# Nanobody variants against an SCP domain-containing protein

Target, an SCP domain-containing protein: MKMLRAIAVAVLSSACLGAAQPPSATGDFGAQTLALINSYRTSRGLAPLAANGTLKALARQHSQYQATRRHMSHDGFRHRSAQAKAAGLSIVCSENVGSGHLTPQQLFSGWRRSPGHNTNLLRPNLRYAGVSVVAGYSTFFACQ

Starting nanobody, numbered sequentially along the chain: EVQLVESGGGLVQAGGSLRLSCVASGISPNLNNAAWYRQPPGNERDWVATIGKSKTFYADSVKGRFTVSRDNAKNTLYLQMNSLEPEDTATYYCWDYKRLIWGQGTLVTVSS

Folding the sequences together gives this model.
């Protein structure tokens, strides 16, 4: 079992109107981020990842945890992987976290340019994923 | 600059077939690396099938039932959907990996 951890930090100065960017016109912020990740994986000859409701819910819970603590972490990663296994998926999972990104493109680009995060985007045996952003904190959680 | 327009959706009974088309138009509208996605009612948009330069990929839920293909002369992507199930009900979207753009979508409804 291979678990990679990476942290990308972006600090946004909150100005006047609001702290968080609304989702893109094409729908859910996480779903659009996953489409960008799949474009990247396909460009590298890797299979795209199918969305999974359990993995998205776990990603959302972790993004909320990070938002509550105002800090990025991989706390609870082993527990999330066990929950994926209990739902019929593999326990072999990978995770990226992030903060302060305003658009799916910014989030994807930040992960792509970070070597540890990029490794997780390109793991060849991943099959399913969920991406969620809560109050500017993001989680990509993907499993075989 | 490039637009993707899907067509061919409609109402079909379970076990039936539909063929979807996605036509790219505009400046240099090739679809060398493209995909079909779908959005079931009340759910997020999810990957269905990809056709690239040398490889095709299918989501587990559609393998053996759906076939993606491309006609480069017409800048058109196709999705042949066979043995349709009610769970295939969704709006189907074309995605261009190079330009990172979506089409407008075409609705497929599979009745039981």
């Amino acid at each position: 079992m291979k678990m990679l951890r990476a942290i990308a930090v972006a600090v946004l100065s909150s100005a006047c109107l609001g702290a968080a960017q609304p989702p893109s016109a094409t729908g859910d912020f996480g779903a659009q981020t996953l489409a960008l990740i799949n474009s990247y994986r396909t460009s590298r000859g890797l299979a795209p990842l199918a969305a999974n409701g359990t993995l998205k819910a776990l990603a959302r819970q972790h993004s909320q945890y990070q938002a509550t603590r105002r800090h990025m972490s991989h706390d609870g990663f082993r527990h999330r992987s066990a929950q994926a296994k209990a739902a019929g998926l593999s326990i072999v999972c990978s995770e990226n976290v992030g903060s302060g990104h305003l658009t799916p493109q910014q989030l994807f680009s930040g992960w792509r340019r970070s070597p540890g995060h990029n490794t997780n985007l390109l793991r060849p045996n991943l099959r399913y994923a969920g991406v969620s952003v809560v109050a500017g904190y993001s989680t990509f959680f993907a499993c075989q | 600059e490039v637009q993707l327009v899907e067509s061919g959706g409609g109402l079909v009974q379970a076990g039936g077939s539909l063929r979807l088309s996605c036509v790219a138009s505009g400046i240099s509208p090739n679809l060398n690396n493209a995909a079909w996605y779908r959005q079931p009612p009340g759910n997020e948009r999810d990957w269905v099938a990809t056709i690239g330069k040398s490889k095709t990929f299918y989501a587990d839920s559609v393998k053996g039932r759906f076939t993606v293909s491309r006609d480069n002369a017409k800048n058109t992507l196709y999705l042949q959907m066979n043995s349709l199930e009610p769970e295939d009900t969704a709006t189907y979207y074309c995605w261009d990996y190079k330009r990172l753009i979506w089409g407008q979508g075409t609705l497929v409804t599979v009745s039981s």

All structures and effects described here come from computation, and none rests on a binding measurement.

1. K55Y, in CDR2, is predicted to weaken binding. In the starting design, the first incumbent, Lys55 hydrogen-bonds to the backbone of target Gly45. The variant has no reliable pose, so tyrosine may be a poor substitute for a flexible amine beside this loop.

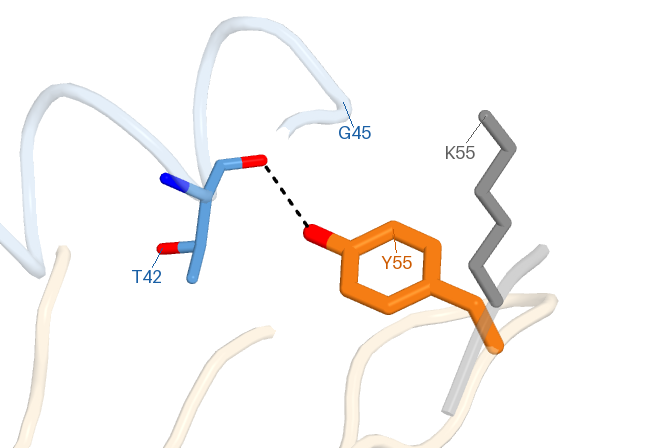
K55Y near target Thr42 and Gly45, with the old side chain in gray, the new one in orange and target residues in blue. The close-ups each come from a single predicted structure, whose polar contacts are dashed; the discussion ignores those that don't recur across predictions.

2. P29S in CDR1 and L100I in CDR3 are together predicted to be advantageous, and the variant becomes the incumbent. Neither residue at position 29 makes steady contact. Leu100 rests against target Leu36, whereas Ile100 only grazes Leu36 and Gln105. Elsewhere, binder Asn33 gains hydrogen bonds to target Thr42 and the Ser39 backbone, and Thr42 exchanges contact with binder Tyr97 for contact with Phe57. Neither mutation can be credited alone.

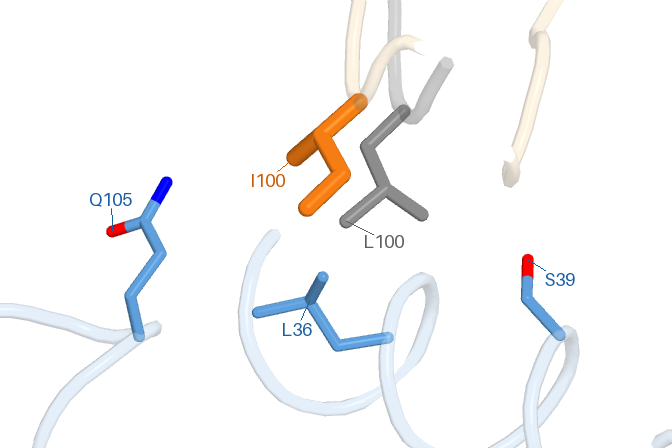
L100I with target Leu36, Ser39 and Gln105.

3. N33F, in CDR1, is predicted to strengthen binding and is carried forward. Asn33's hydrogen bonds to target Ser39 and Thr42 disappear, and Phe33 forms no lasting contact in their place. The contacts do not explain the gain, but those bonds appear dispensable.

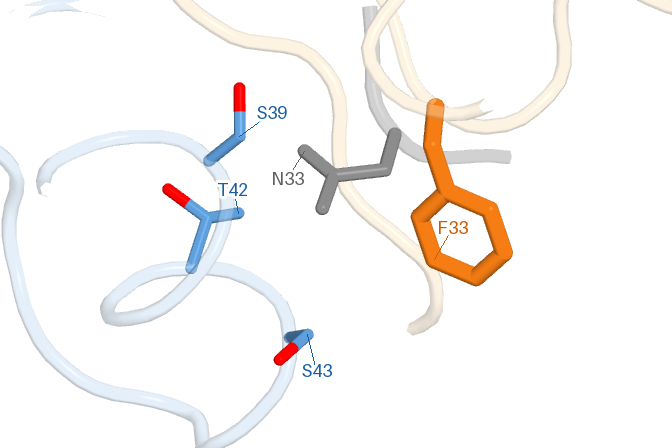
N33F with target Ser39, Thr42 and Ser43.

4. The CDR2 mutation G52L is predicted to be severely damaging. Gly52 has no steady target contact, yet the leucine variant cannot be placed with confidence. There may be no room for a side chain here, or the loop may need a backbone shape that glycine readily adopts.

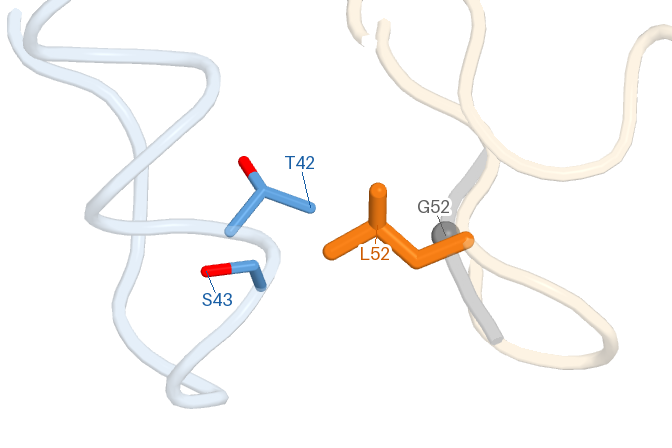
G52L, overlaid on the incumbent's pose, with target Thr42 and Ser43.

5. Y97T, in CDR3, is predicted to strengthen binding greatly, giving a new incumbent. Both tyrosine and threonine lie against target Ser39, so no new partner accounts for the effect. A compact side chain may fit against this helix more easily than a large, rigid ring.

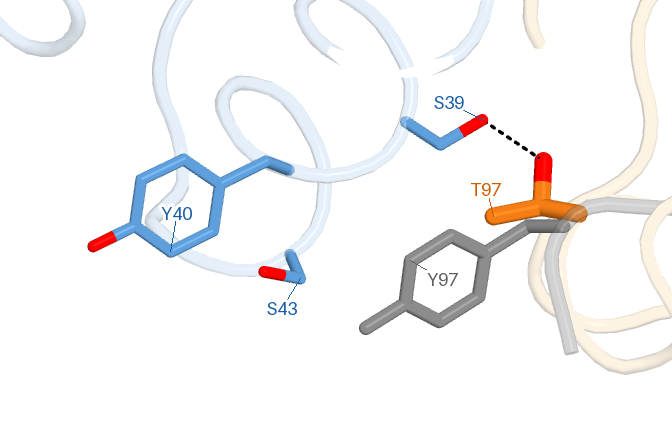
Y97T with target Ser39, Tyr40 and Ser43.

6. Combining F33W with the CDR3 mutation W95L is predicted to be highly damaging. Trp95 covers target Ala35 and Leu36 and hydrogen-bonds to Ser39, while Leu95 merely brushes Ser39. The pose shifts, and binder Trp102 loses its hydrogen bond to target Gln32. Binder Trp33 and Phe57 reach Thr42, and Lys55 bonds to the Gly45 backbone, without compensating. Losing the broad ring and NH donor of Trp95 is a plausible cause, though F33W may contribute.

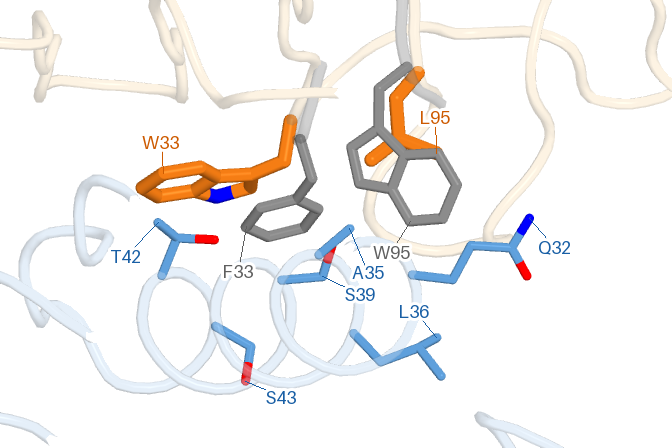
W95L and F33W with target Gln32, Ala35, Leu36, Ser39 and Thr42.

7. For F57Y, in CDR2, binding is predicted to weaken. Phe57 sits against the target loop of Leu46, Ala47 and Pro48. Tyr57 keeps these contacts, adds Thr42 and hydrogen-bonds to the Gly45 backbone. The added contacts do not explain the decline, although accommodating a hydroxyl may cost more than its bond returns.

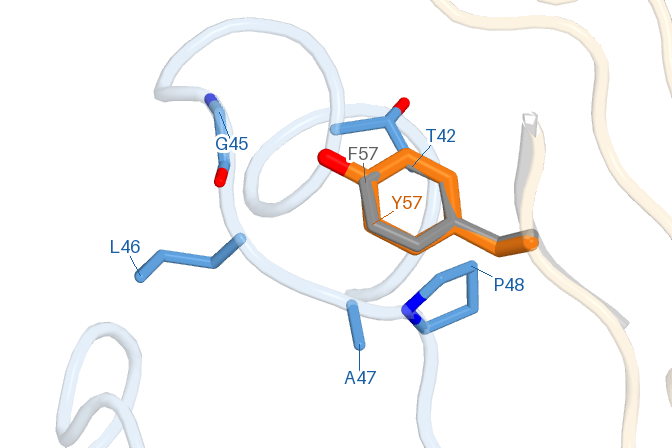
F57Y with target Thr42 and Gly45 through Pro48.

8. F57V is predicted to weaken binding sharply. No dependable pose emerges. Valine is hydrophobic but probably too short to span target Leu46, Ala47 and Pro48 as the phenyl ring does.

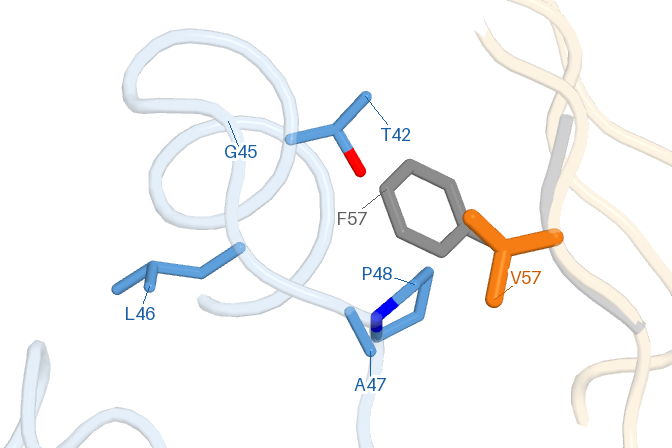
F57V, overlaid on the incumbent's pose, with target Thr42 and Gly45 through Pro48.

9. F57N is predicted to be very damaging, and the binding arrangement is again uncertain. A small polar amide seems ill suited to replacing a ring against the nonpolar side chains of this target loop.

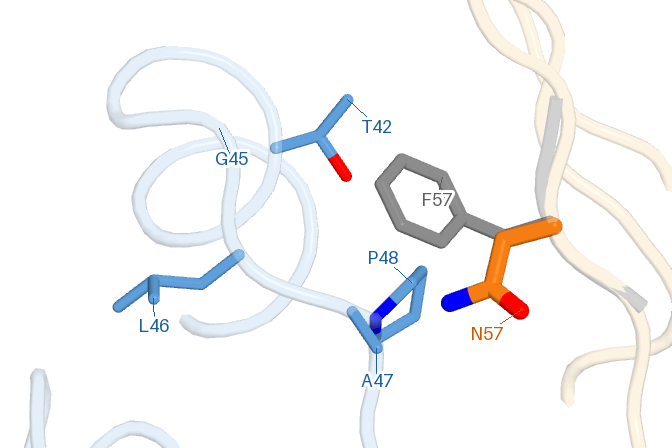
F57N, superposed on the incumbent's pose, with target Thr42 and Gly45 through Pro48.

10. Together, F33L and F57S are predicted to weaken binding greatly. The variant has no reliable pose. Phe33 has no steady contact to lose, whereas serine removes the ring that covers target Leu46 to Pro48. The single mutations at position 57 make F57S the likelier cause, but it is not isolated.

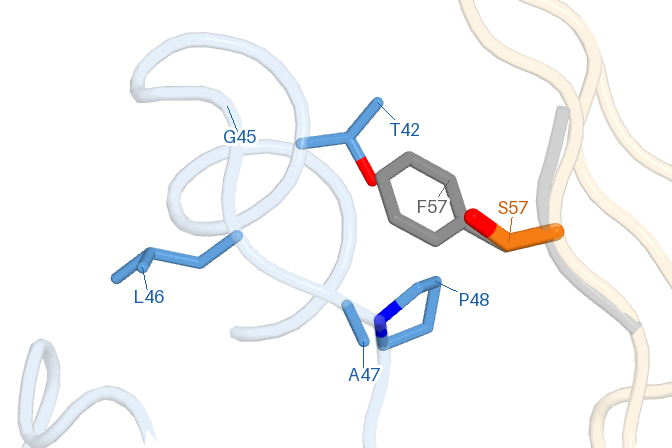
F57S, overlaid on the incumbent's pose, with target Thr42 and Gly45 through Pro48.

11. S29P with T97Y, restoring the starting residues at both positions, is predicted to be strongly damaging. Position 29 still makes no steady contact, and Tyr97 touches target Thr42 as well as Ser39. The result agrees with the preference for threonine in variant 5, though Pro29 may share responsibility.

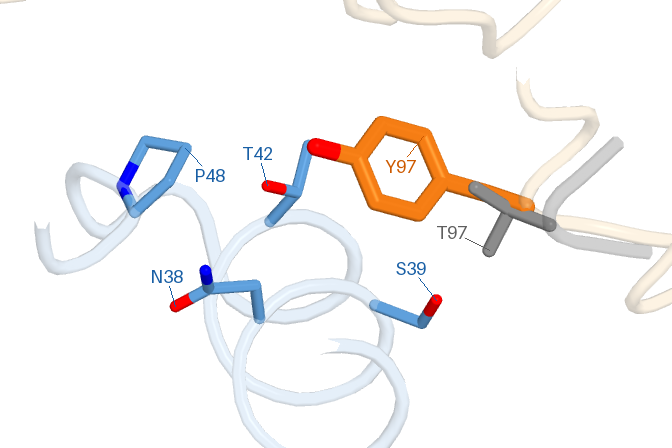
T97Y with target Asn38, Ser39, Thr42 and Pro48.

12. T50L, in CDR2, is predicted to weaken binding substantially. Thr50 contacts target Thr42, and Leu50 extends to Pro48 as well, but the pose moves. The hydrogen bond from binder Tyr37 to target Asn38 is lost, as are the salt bridge from binder Asp60 to Arg127 and the packing of binder Trp47 on Ala50. In exchange, binder Asp46 meets Ala50, Trp47 bonds to the Leu49 backbone and Phe57 touches Thr42. Leucine appears to gain local contact by displacing the framework.

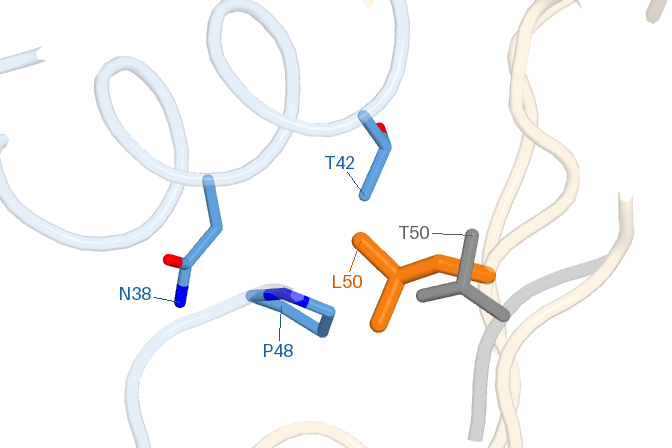
T50L with target Asn38, Thr42 and Pro48.

13. F57L is predicted to be severely damaging. Even this sizeable hydrophobic replacement yields no credible pose. Target Leu46, Ala47 and Pro48 seem to need a flat aromatic face, which stacks well against proline, beyond simple hydrophobicity.

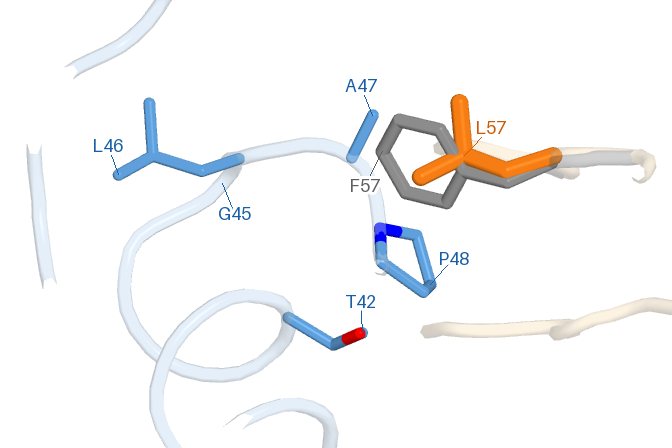
F57L, superposed on the incumbent's pose, with target Thr42 and Gly45 through Pro48.

14. T56L in CDR2, paired with T97Y, is predicted to weaken binding. Position 56 has no steady contact before or after. Tyr97 again adds target Thr42 to its contact with Ser39, and the pose shifts. Tyrosine is the likely liability given variant 5, while the separate effect of Leu56 is unknown.

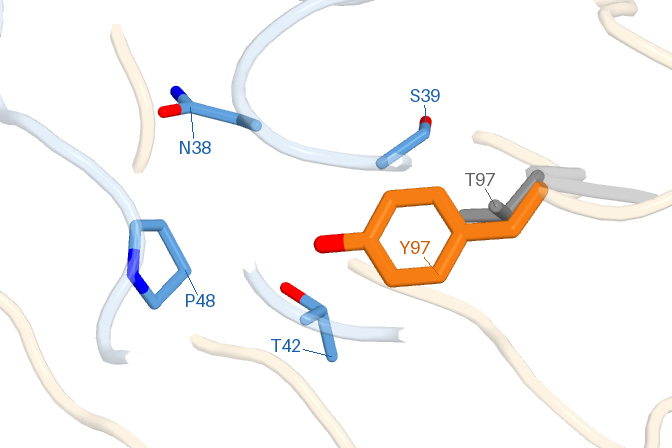
T97Y with target Asn38, Ser39, Thr42 and Pro48.

15. The pair F57Q and W95E is predicted to be highly damaging, and no pose is well defined. The variant removes the aromatic rings facing both the Leu46 to Pro48 loop and the target helix at Ala35, Leu36 and Ser39. Polar and charged replacements probably suit these largely nonpolar patches poorly, but their shares cannot be separated.

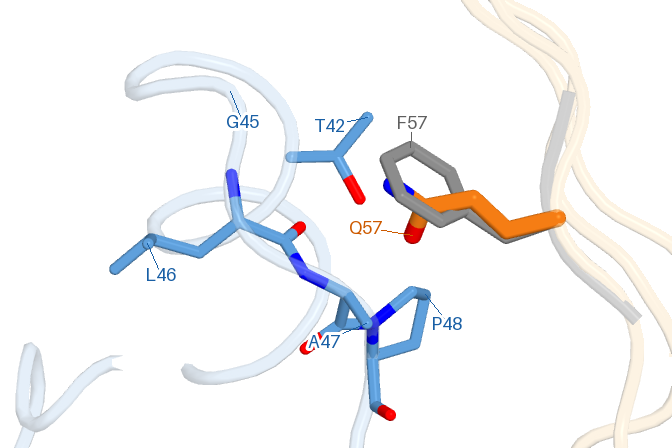
F57Q, overlaid on the incumbent's pose, with target Thr42 and Gly45 through Pro48.

16. T50Y is predicted to be damaging. Tyr50 reaches target Asn38 and Pro48 in addition to Thr42, and the pose shifts. Binder Tyr37 and Asp60 lose their hydrogen bonds to target Asn38 and Tyr128, respectively, and Trp47 leaves Ala50. Binder Trp47 and Lys55 gain bonds to the target backbone at Leu49 and Gly45, and Phe57 meets Thr42. Enlarging position 50 again seems to unseat the framework, although size alone does not explain why tyrosine costs less than leucine.

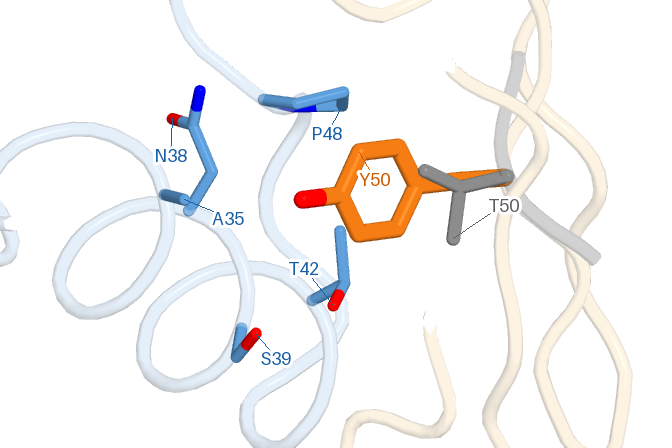
T50Y with target Ala35, Asn38, Ser39, Thr42 and Pro48.

17. T97L is predicted to be tolerated, with essentially no change, and the incumbent keeps Thr97. Leu97 contacts target Ser39 and Thr42, and binder Trp102 picks up target Thr26. Neither the threonine hydroxyl nor avoidance of Thr42 therefore seems necessary, which points to ring bulk or rigidity as the problem with tyrosine.

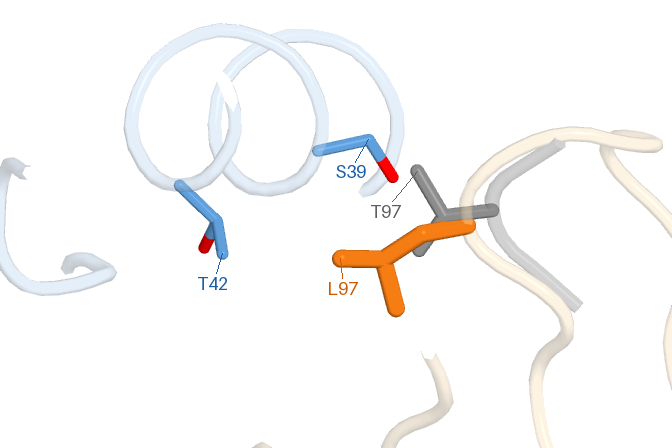
T97L with target Ser39 and Thr42.

18. G52L combined with I100M is predicted to weaken binding greatly. In the incumbent, Gly52 lies just within reach of target Thr42 and Ile100 rests on Leu36, but the variant has no trustworthy pose. G52L alone has the same effect in variant 4, so little can be concluded about methionine.

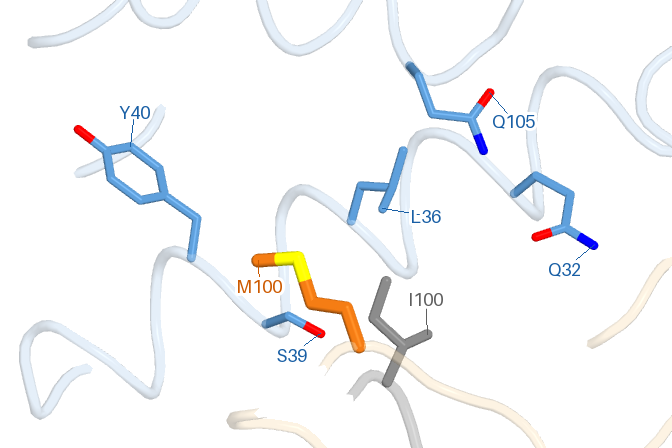
I100M with target Gln32, Leu36, Ser39, Tyr40 and Gln105.

The best design is variant 5, which carries P29S, N33F, Y97T and L100I. It has a confidently modelled interface and is predicted to bind much more strongly than the starting nanobody.

Final sequence: EVQLVESGGGLVQAGGSLRLSCVASGISSNLNFAAWYRQPPGNERDWVATIGKSKTFYADSVKGRFTVSRDNAKNTLYLQMNSLEPEDTATYYCWDTKRIIWGQGTLVTVSS

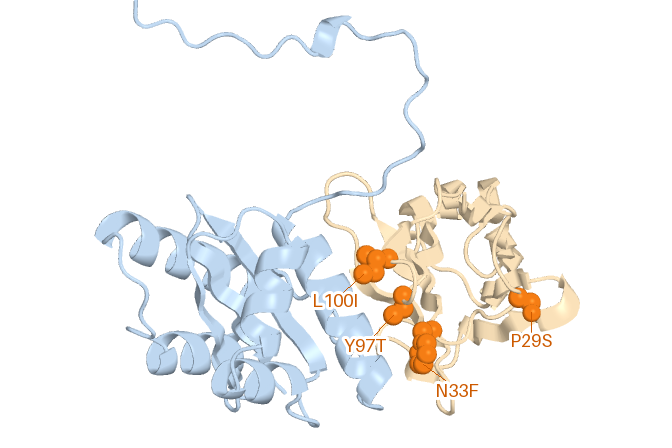
The final complex, with the target in pale blue, the binder in pale orange and side chains that differ from the start as orange spheres.

The predictions favor a binder that covers the target helix from Gln32 to Thr42 and the loop that follows it. Against Leu46, Ala47 and Pro48, they favor phenylalanine at binder position 57 over tyrosine and, by a wide margin, over the nonaromatic residues tried. Along the helix, the favored design places Trp95 over Ala35, Leu36 and Ser39, hydrophobic Ile100 on Leu36, and Trp102 against Gln32 and Ala35. Position 97 suits threonine or leucine beside Ser39. In the binder's CDRs, Thr50, Gly52 and Lys55 are best retained, and Phe33 is preferred to asparagine for reasons the contacts do not reveal.

The framework supplies the rest of the modelled interface, though it is not tested by mutation. Binder Tyr37 hydrogen-bonds to target Asn38, Trp47 lies on Pro48 and Ala50, and Asp46 bonds to the Ala51 backbone. Acidic binder residues meet the target's basic ones: Glu44 pairs with Lys56, and Asp60 pairs with Arg127 while bonding to Tyr128.

The predictions argue against removing the ring at binder position 57, enlarging positions 50 or 52, placing tyrosine at 55 or 97 and, less certainly, replacing Trp95. Extra contacts are not in themselves an advantage on this target, particularly when they displace the framework.